Side-chain replacements in a nanobody designed against a DUF1425 protein

The target was a DUF1425 domain-containing protein from Phycisphaerales.

Target sequence: MANRISKLTALLALTAIIVGCQTVNTYEPNQQQAIKHIVQDKRVESDLSLKNKAQMQQLITAHTPDGFLKVQAQLYNGTNSRARINYRFEWFDTSGMLIDTTLSTWKQISLPGRDTAMIQGMAPTKSAVDFRLKLLEPGS

Starting nanobody, numbered sequentially along the chain: EVKLVESGGGLVQPGGSLRLSCAASGSTLRALSTGWYRQTPGKQRDLVADIFDDGSTDYGDSVKGRFTISRDNTKNTVYLQMNSLKPEDTAVYYCYGQYEDLKEYWGQGTQVTVSS

This is the structural model for those sequences.
């Protein structure tokens, strides 16, 4: 009785393996490994040294419920080494004039190799309608 | 002009502990980051630990779980608690900071020697 069941089980297991291997032989697209979404936006100014260390993957703008411009940016470090990145948001009014720089301060993040980080800024006044994001590598 | 002064270095046996201090003076500038690097002869300075203005921290891989960075803003002082010290931790430890002027400032260094 056990030998009859084990032979049938082995036959079904072999059949399942063969069918599984045949169904899994579908081609995997190599584009999933090679393609990263990288956003290029004229409002982002970055040191040349950050070309591979702080790649913009996402840039989102929105207004808070109170009407302040808010910007979120996702940065990707395409290298194997940790990078430190200084960043600063600058804000502009409808006339294109820079709004009070004493409220626009530098900040610093650390971004591990092959990892992402989110940075954000919120305009200091409701009159801000546009921005510039500056990215600098420390010690350059 | 920011001036950084380290203290707390010395000789310690393997498995021991030391606490380094870095006092900042000479400026009202806000620090973007403050921390510690170390250097052995003939090598570049390596990151040990950083603490950022938002309180987040970063550590070198070889010291994670053994070293802890902390900050006392009322004293303008950054601390490095070094536990479970190993001979490979022997180095000159430099306090470092980057400030709102985007300049990097370095202390003179303090020797830490871990010897059996």
């Amino acid at each position: 009785m056990a030998n009859r069941i084990s032979k049938l089980t082995a036959l079904l297991a072999l059949t399942a393996i063969i069918v599984g291997c045949q169904t899994v032989n579908t081609y995997e697209p190599n584009q999933q490994q090679a393609i990263k979404h990288i956003v290029q936006d004229k409002r982002v100014e970055s040191d040349l040294s950050l070309k591979n260390k702080a790649q913009m993957q996402q840039l989102i703008t929105a207004h808070t419920p109170d009407g302040f411009l808010k910007v979120q940016a996702q940065l990707y470090n395409g290298t194997n080494s940790r990078a430190r990145i200084n960043y600063r948001f600058e804000w502009f009014d409808t006339s294109g004039m820079l709004i009070d720089t004493t409220l626009s301060t530098w900040k610093q993040i650390s971004l591990p190799g092959r990892d992402t980080a989110m940075i954000q800024g919120m305009a200091p006044t409701k009159s801000a309608v546009d921005f510039r994001l500056k990215l600098l590598e420390p010690g350059s | 002009e920011v001036k950084l002064v380290e203290s707390g270095g010395g000789l310690v046996q393997p498995g021991g502990s030391l606490r380094l201090s870095c006092a900042a003076s000479g400026s009202t500038l806000r620090a973007l980051s403050t921390g510690w690097y170390r250097q052995t002869p003939g090598k570049q300075r390596d990151l040990v630990a950083d603490i950022f203005d938002d309180g987040s921290t970063d550590y070198g891989d070889s010291v994670k779980g053994r070293f802890t960075i902390s900050r006392d803003n009322t004293k303008n002082t950054v601390y490095l608690q070094m536990n479970s010290l190993k001979p490979e931790d022997t180095a000159v430890y430099y306090c470092y900071g980057q400030y709102e002027d985007l300049k990097e400032y370095w202390g003179q260094g303090t020797q830490v020697t871990v010897s059996s």

All structures and binding changes here were predicted by computation, and none was checked by measurement.

1. The variant with asparagine in place of Gln98, in the nanobody's CDR3, was predicted to bind more tightly than the starting design. The shorter amide kept both the hydrogen bonds to the target's Asn86 and Gln108 and the packing against its Pro138. The nanobody's Tyr37, Leu47 and Glu104 gained packing while its Asp58 lost some, suggesting that the shorter side chain let the surfaces settle together. This became the baseline.

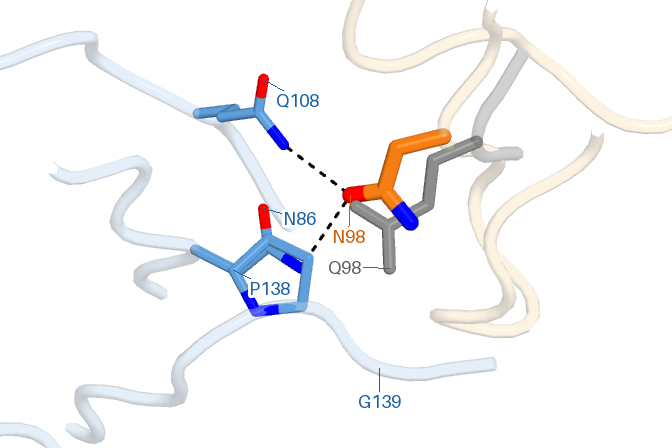
Asparagine in place of Gln98 near Asn86, Gln108 and Pro138, with the old side chain gray, the new one orange and target residues blue. The close-ups each come from a single predicted structure, whose polar contacts are dashed; the text follows the consensus of the predictions, so the two can differ.

2. The variant with phenylalanine in place of Asp58 (CDR2) and arginine in place of Tyr96 (CDR3) showed greatly reduced predicted binding. No reliable complex emerged. Asp58 had paired with the target's Arg82 and hydrogen-bonded to its Ser110, which phenylalanine cannot do. Tyr96 had rested against the target's Arg84, which another arginine might repel. Either replacement could have been responsible.

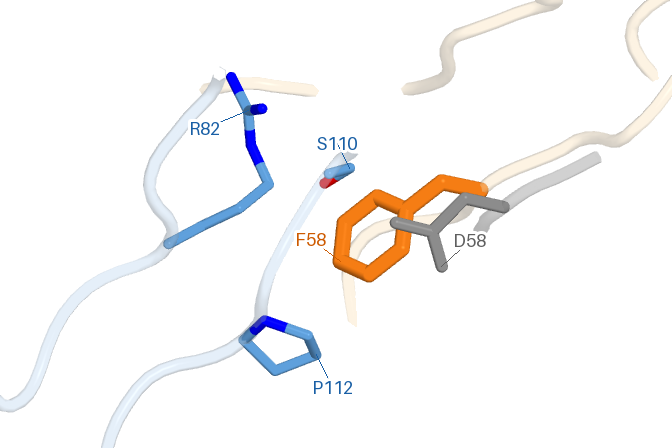
Phenylalanine in place of Asp58, with the target's Arg82, Ser110 and Pro112.

3. With tyrosine in place of Phe52 and glutamine in place of Tyr59, both in CDR2, affinity was expected to decrease. Phe52 had lain across the target's Gln108, Ile109 and Ser110, whereas tyrosine packed only against Gln108. Position 59 also lost its faint contact with the target's Arg82. The two effects could not be separated, and neither replacement was kept.

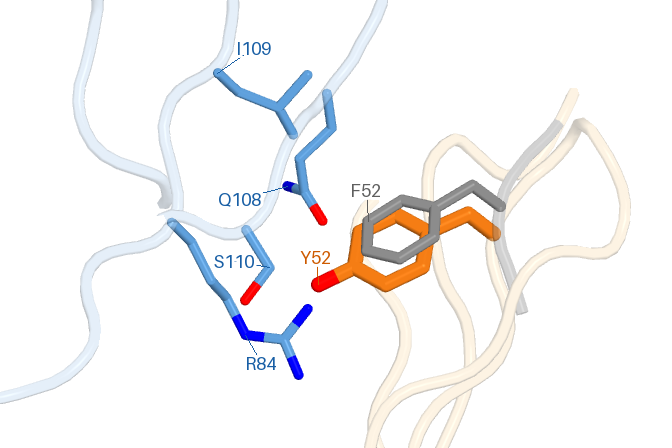
Tyrosine in place of Phe52, with the target's Gln108, Ile109 and Ser110.

4. For glutamate in place of Asp50, in CDR2, predicted binding was sharply down. Aspartate had formed a salt bridge with the target's Arg84, and the variant had no dependable placement. Since the charge was unchanged, the extra methylene may have been hard to accommodate.

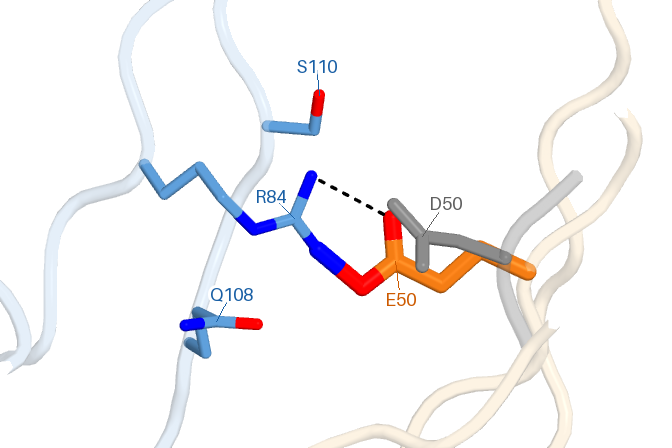
Glutamate in place of Asp50, with the target's Arg84, Gln108 and Ser110.

5. Asparagine in place of Glu104, in CDR3, gave a much looser predicted binder than the baseline. Glutamate had packed against Pro138 and Gly139 in the target's terminal loop. That packing alone did not explain why the complex became uncertain, though the lost negative charge may have mattered.

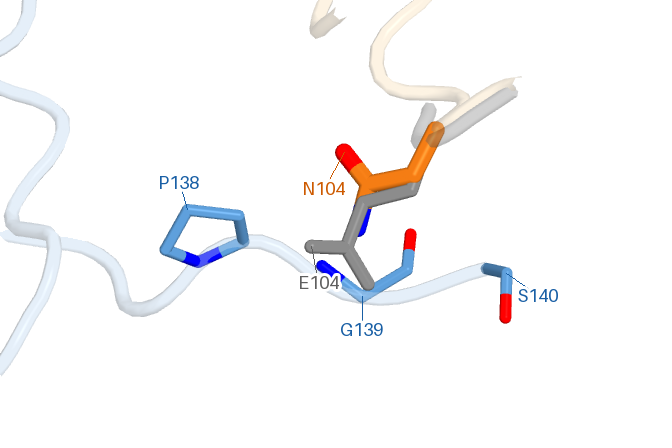
Asparagine in place of Glu104, overlaid on the baseline complex near the target's Pro138, Gly139 and Ser140.

6. The variant with histidine in place of Arg30 and tryptophan in place of Leu32, both in CDR1, showed far weaker predicted binding. Arg30 had hydrogen-bonded to the backbone of the target's Trp106, and Leu32 had packed against the same residue. Histidine's shorter reach or tryptophan's bulk could explain why no convincing arrangement was found.

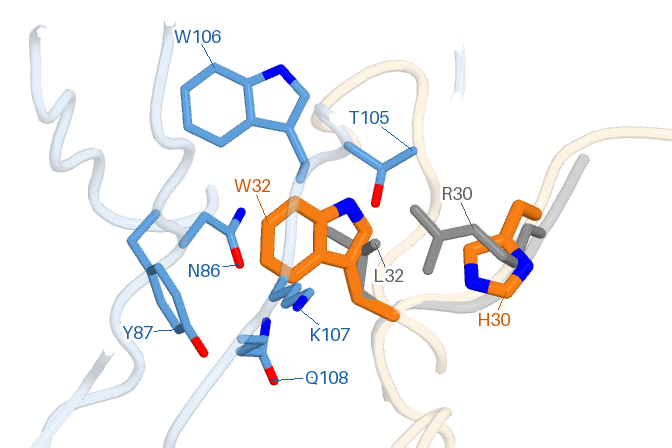
Histidine in place of Arg30 and tryptophan in place of Leu32, overlaid on the baseline complex around the target's Trp106.

7. With arginine in place of Glu104, affinity was expected to fall steeply. A long, positive side chain replaced the acid beside the target's Pro138 and Gly139, and the nanobody could not be placed reliably. Repulsion from the target's nearby Arg84 was a plausible cause.

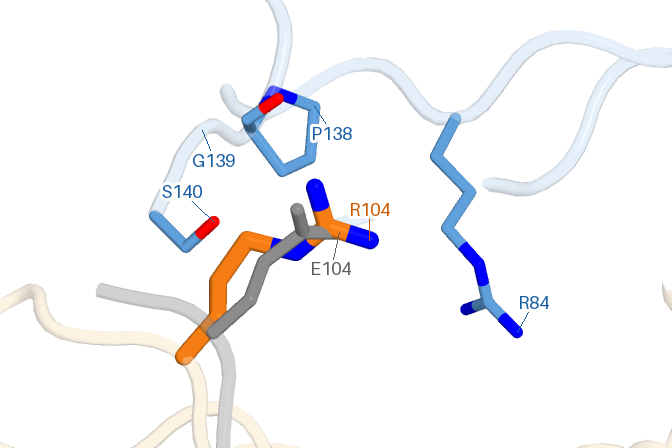
Arginine in place of Glu104, overlaid on the baseline complex near the target's Arg84, Pro138 and Gly139.

8. For isoleucine in place of Leu32 together with tyrosine in place of Phe52, predicted binding was up. Leucine had touched only the target's Trp106, while isoleucine, which branches closer to the backbone, also reached Lys107 and Gln108. Tyr52 again packed only against Gln108, and the nanobody's Ser33, Tyr96 and Asn98 added contacts with that glutamine. These gains apparently outweighed losing Arg30's hydrogen bond and the links from Ser33 and Asp50 to the target's Arg84. Neither replacement could be credited alone, and both entered the baseline.

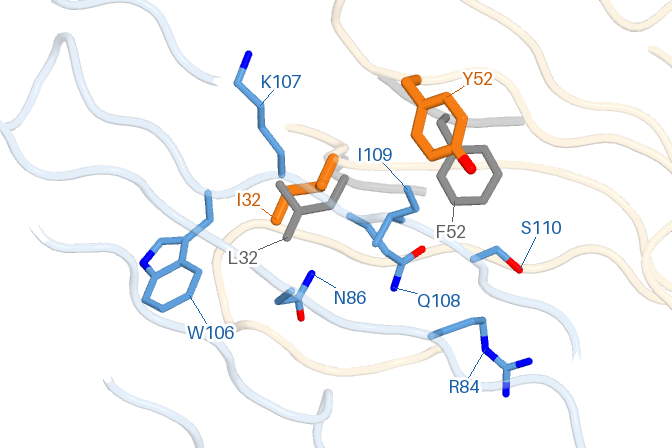
Isoleucine in place of Leu32 and tyrosine in place of Phe52, with the target's Trp106, Lys107 and Gln108.

9. Threonine in place of Tyr52, combined with aspartate in place of Glu104, made a far looser predicted binder. In the baseline, Tyr52 lay against the target's Gln108, while Glu104 formed a salt bridge with its Arg84, packed on Pro138 and shared a backbone hydrogen bond with Gly139. In the variant the nanobody shifted: Thr52 and Ser56 met the target's Arg4, Ile32 left Gln108, and Asp104 had no consistent partner.

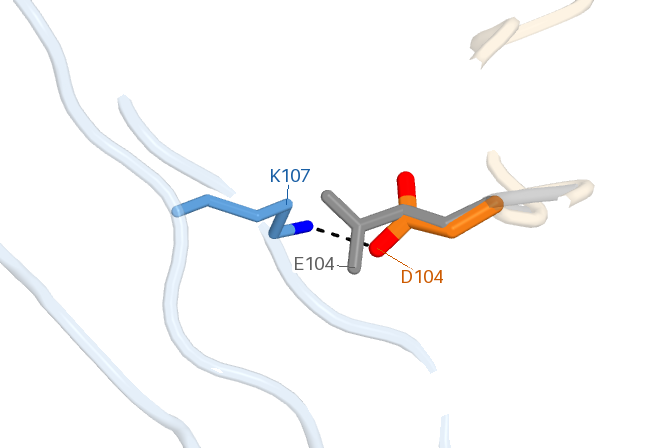
Aspartate in place of Glu104 near the target's Lys107, with the baseline nanobody overlaid on the variant complex.

10. The variant with only aspartate in place of Glu104 showed essentially unchanged predicted binding. The shorter acid kept the target's Pro138 and Gly139 but lost Arg84, which paired with the nanobody's Asp50 instead, perhaps in compensation. Some contacts with the target's Gln108 also disappeared. This pointed to Thr52, alone or in combination, as the trouble in the previous variant. The baseline kept glutamate.

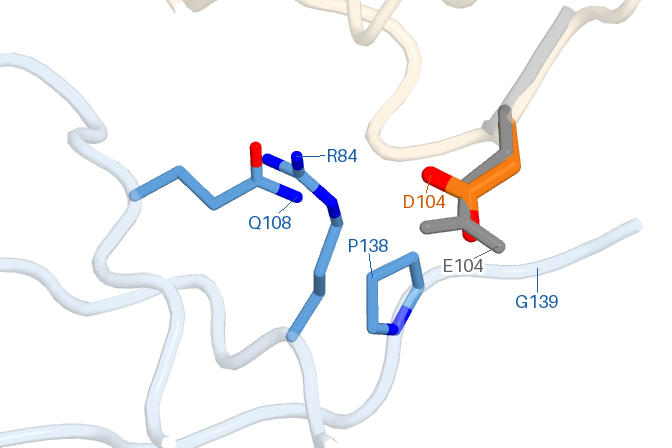
Aspartate in place of Glu104, with the target's Arg84, Pro138 and Gly139.

11. With tyrosine in place of Ile32 and asparagine in place of Lys103, affinity was expected to drop substantially. Ile32 had fitted along the target's Trp106 to Gln108, and Lys103, in CDR3, had touched its Gly139. The resulting complex was too uncertain to show whether the bulky ring or the shortened side chain was at fault.

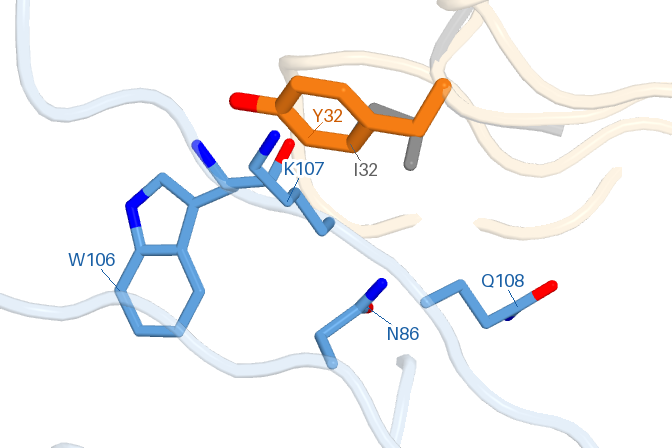
Tyrosine in place of Ile32, overlaid on the baseline complex near the target's Trp106, Lys107 and Gln108.

12. For glutamine in place of Tyr52 and tyrosine in place of Glu104, predicted binding was far down. The pair removed both a ring lying against the target's Gln108 and the charge paired with its Arg84. Either loss might account for the lack of a well-defined complex.

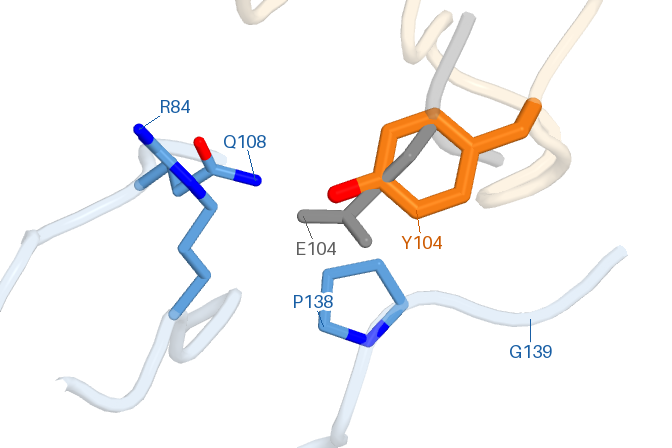
Tyrosine in place of Glu104, with the target's Arg84, Pro138 and Gly139.

13. Glutamine in place of Glu104 yielded a much looser predicted binder. Glutamine has nearly the same shape but cannot form the salt bridge with the target's Arg84, and no trustworthy placement emerged. Given that aspartate had been tolerated even without that bridge, negative charge here seemed more important than length or one particular pairing.

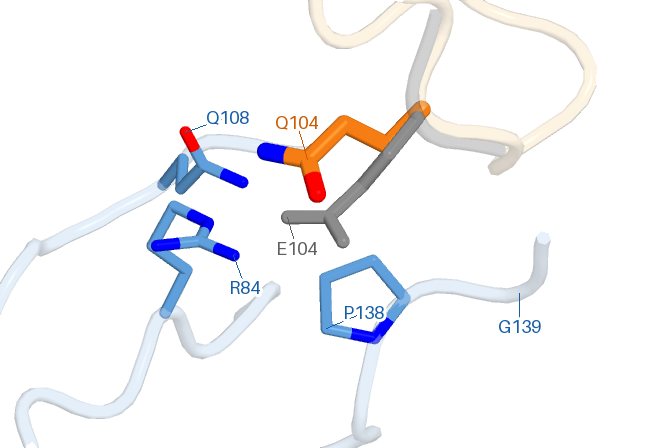
Glutamine in place of Glu104, overlaid on the baseline complex near the target's Arg84, Pro138 and Gly139.

14. The variant with tryptophan in place of Ile32 and histidine in place of Leu102 showed greatly reduced predicted binding. Both aliphatic side chains had packed against the target's Trp106. Leu102, in CDR3, had also touched its Asn86 and made a backbone hydrogen bond with Gly139. Rigid rings may have fitted this patch poorly, although the unresolved complex could not confirm it.

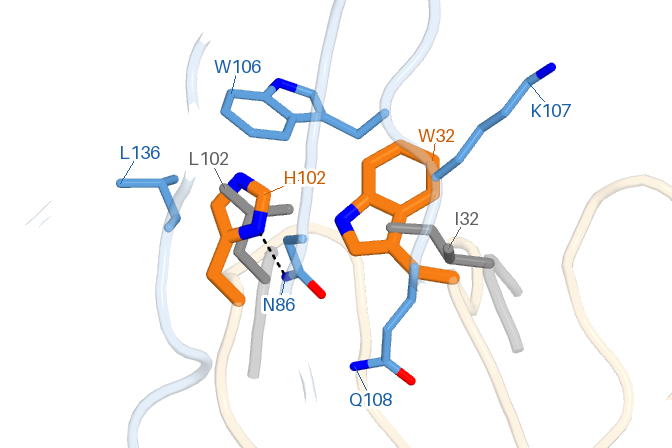
Tryptophan in place of Ile32 and histidine in place of Leu102, with the target's Asn86, Trp106 and Gln108.

15. With glutamate in place of Tyr96, affinity was expected to decline sharply. Tyrosine had packed against the target's Arg84 and hydrogen-bonded to its Gln108. An acid might seem a natural partner for arginine, yet the nanobody found no clear position, suggesting that the ring's flat surface and reach mattered more.

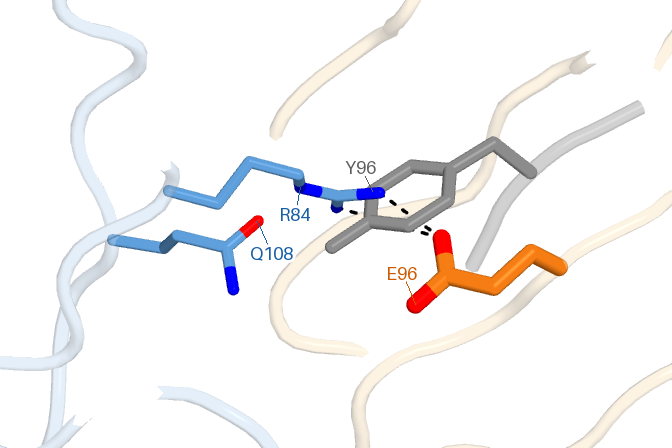
Glutamate in place of Tyr96, with the target's Arg84 and Gln108.

16. For glutamate in place of Asp50 with arginine in place of Tyr96, predicted binding was steeply down, leaving no credible complex. Asp50 only grazed the target's Ser110 in this baseline, but lengthening it had already been costly. Arginine also removed the ring bridging the target's Arg84 and Gln108, so both replacements were suspect.

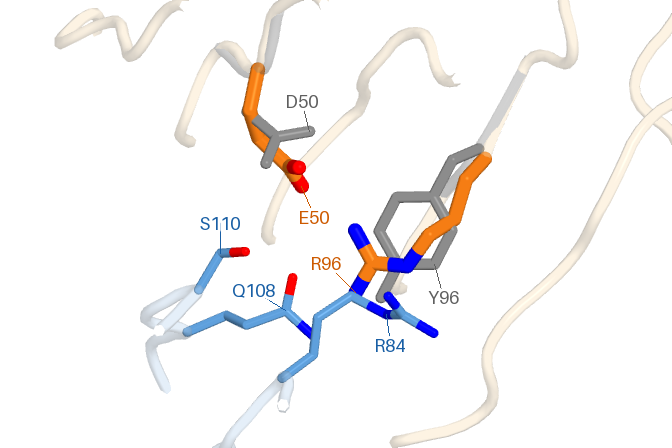
Glutamate in place of Asp50 and arginine in place of Tyr96, overlaid on the baseline complex near the target's Arg84, Gln108 and Ser110.

17. Arginine in place of Glu104, now on the updated baseline, produced a far looser predicted binder. It turned the partner of the target's Arg84 into a like charge, and the placement was again unreliable, consistent with a preference for an acid here.

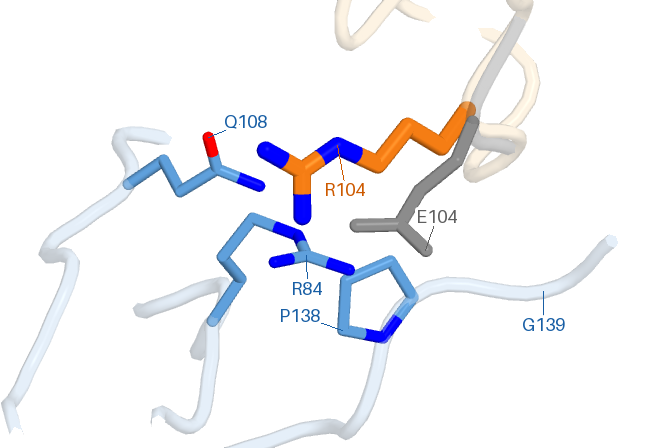
Arginine in place of Glu104, overlaid on the baseline complex near the target's Arg84, Gln108 and Pro138.

18. The variant with only tyrosine in place of Ile32 showed much weaker predicted binding. Isoleucine's packing along the target's Trp106, Lys107 and Gln108 gave way to an ill-defined complex. Tyrosine was therefore enough to explain the loss in variant 11, probably because a large ring did not fit.

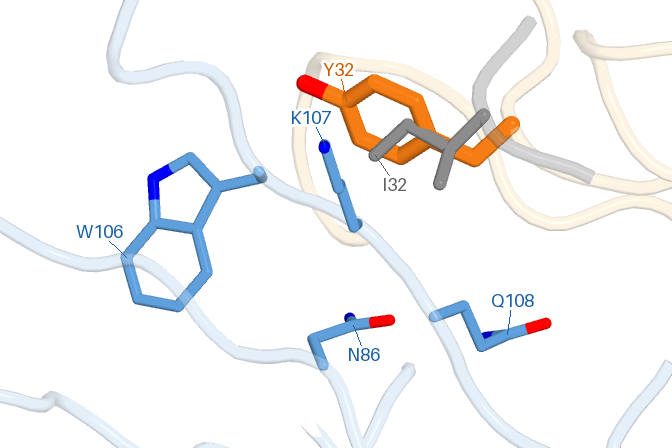
Tyrosine in place of Ile32, with the target's Trp106, Lys107 and Gln108.

The best design was variant 8, carrying isoleucine in place of Leu32, tyrosine in place of Phe52 and asparagine in place of Gln98. It was predicted to bind far better than the starting nanobody, with moderate confidence in the modelled interface.

Final sequence: EVKLVESGGGLVQPGGSLRLSCAASGSTLRAISTGWYRQTPGKQRDLVADIYDDGSTDYGDSVKGRFTISRDNTKNTVYLQMNSLKPEDTAVYYCYGNYEDLKEYWGQGTQVTVSS

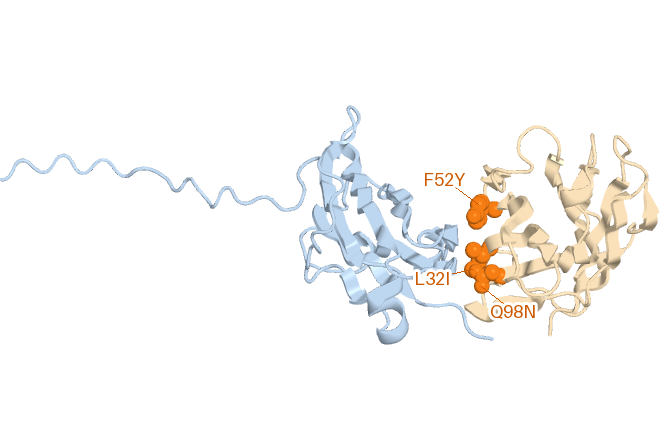
The final complex, with the target pale blue, the nanobody pale orange and the changed side chains as orange spheres.

The predictions favored a binder covering the target's strand residues Arg84, Asn86 and Gln108, along with its loop residues Trp106, Pro138 and Gly139. Around the target's Gln108, they favored the short amide of Asn98, an aromatic ring at nanobody position 52, and Tyr96, which also packed on Arg84. Against the target's Trp106 they favored the aliphatic Ile32 and Leu102, though the latter was never varied alone. Near the target's Arg84 and terminal loop, position 104 needed an acid, with glutamate and aspartate about equal. The nanobody's Ser33, Tyr37, Leu47 and Lys103 completed the interface.

The predictions argued against large rings at position 32, neutral or positive side chains at 104, charged replacements for Tyr96, and lengthening Asp50. Replacing the ring at 52 with threonine or glutamine also looked unfavorable, though that evidence came only from paired replacements.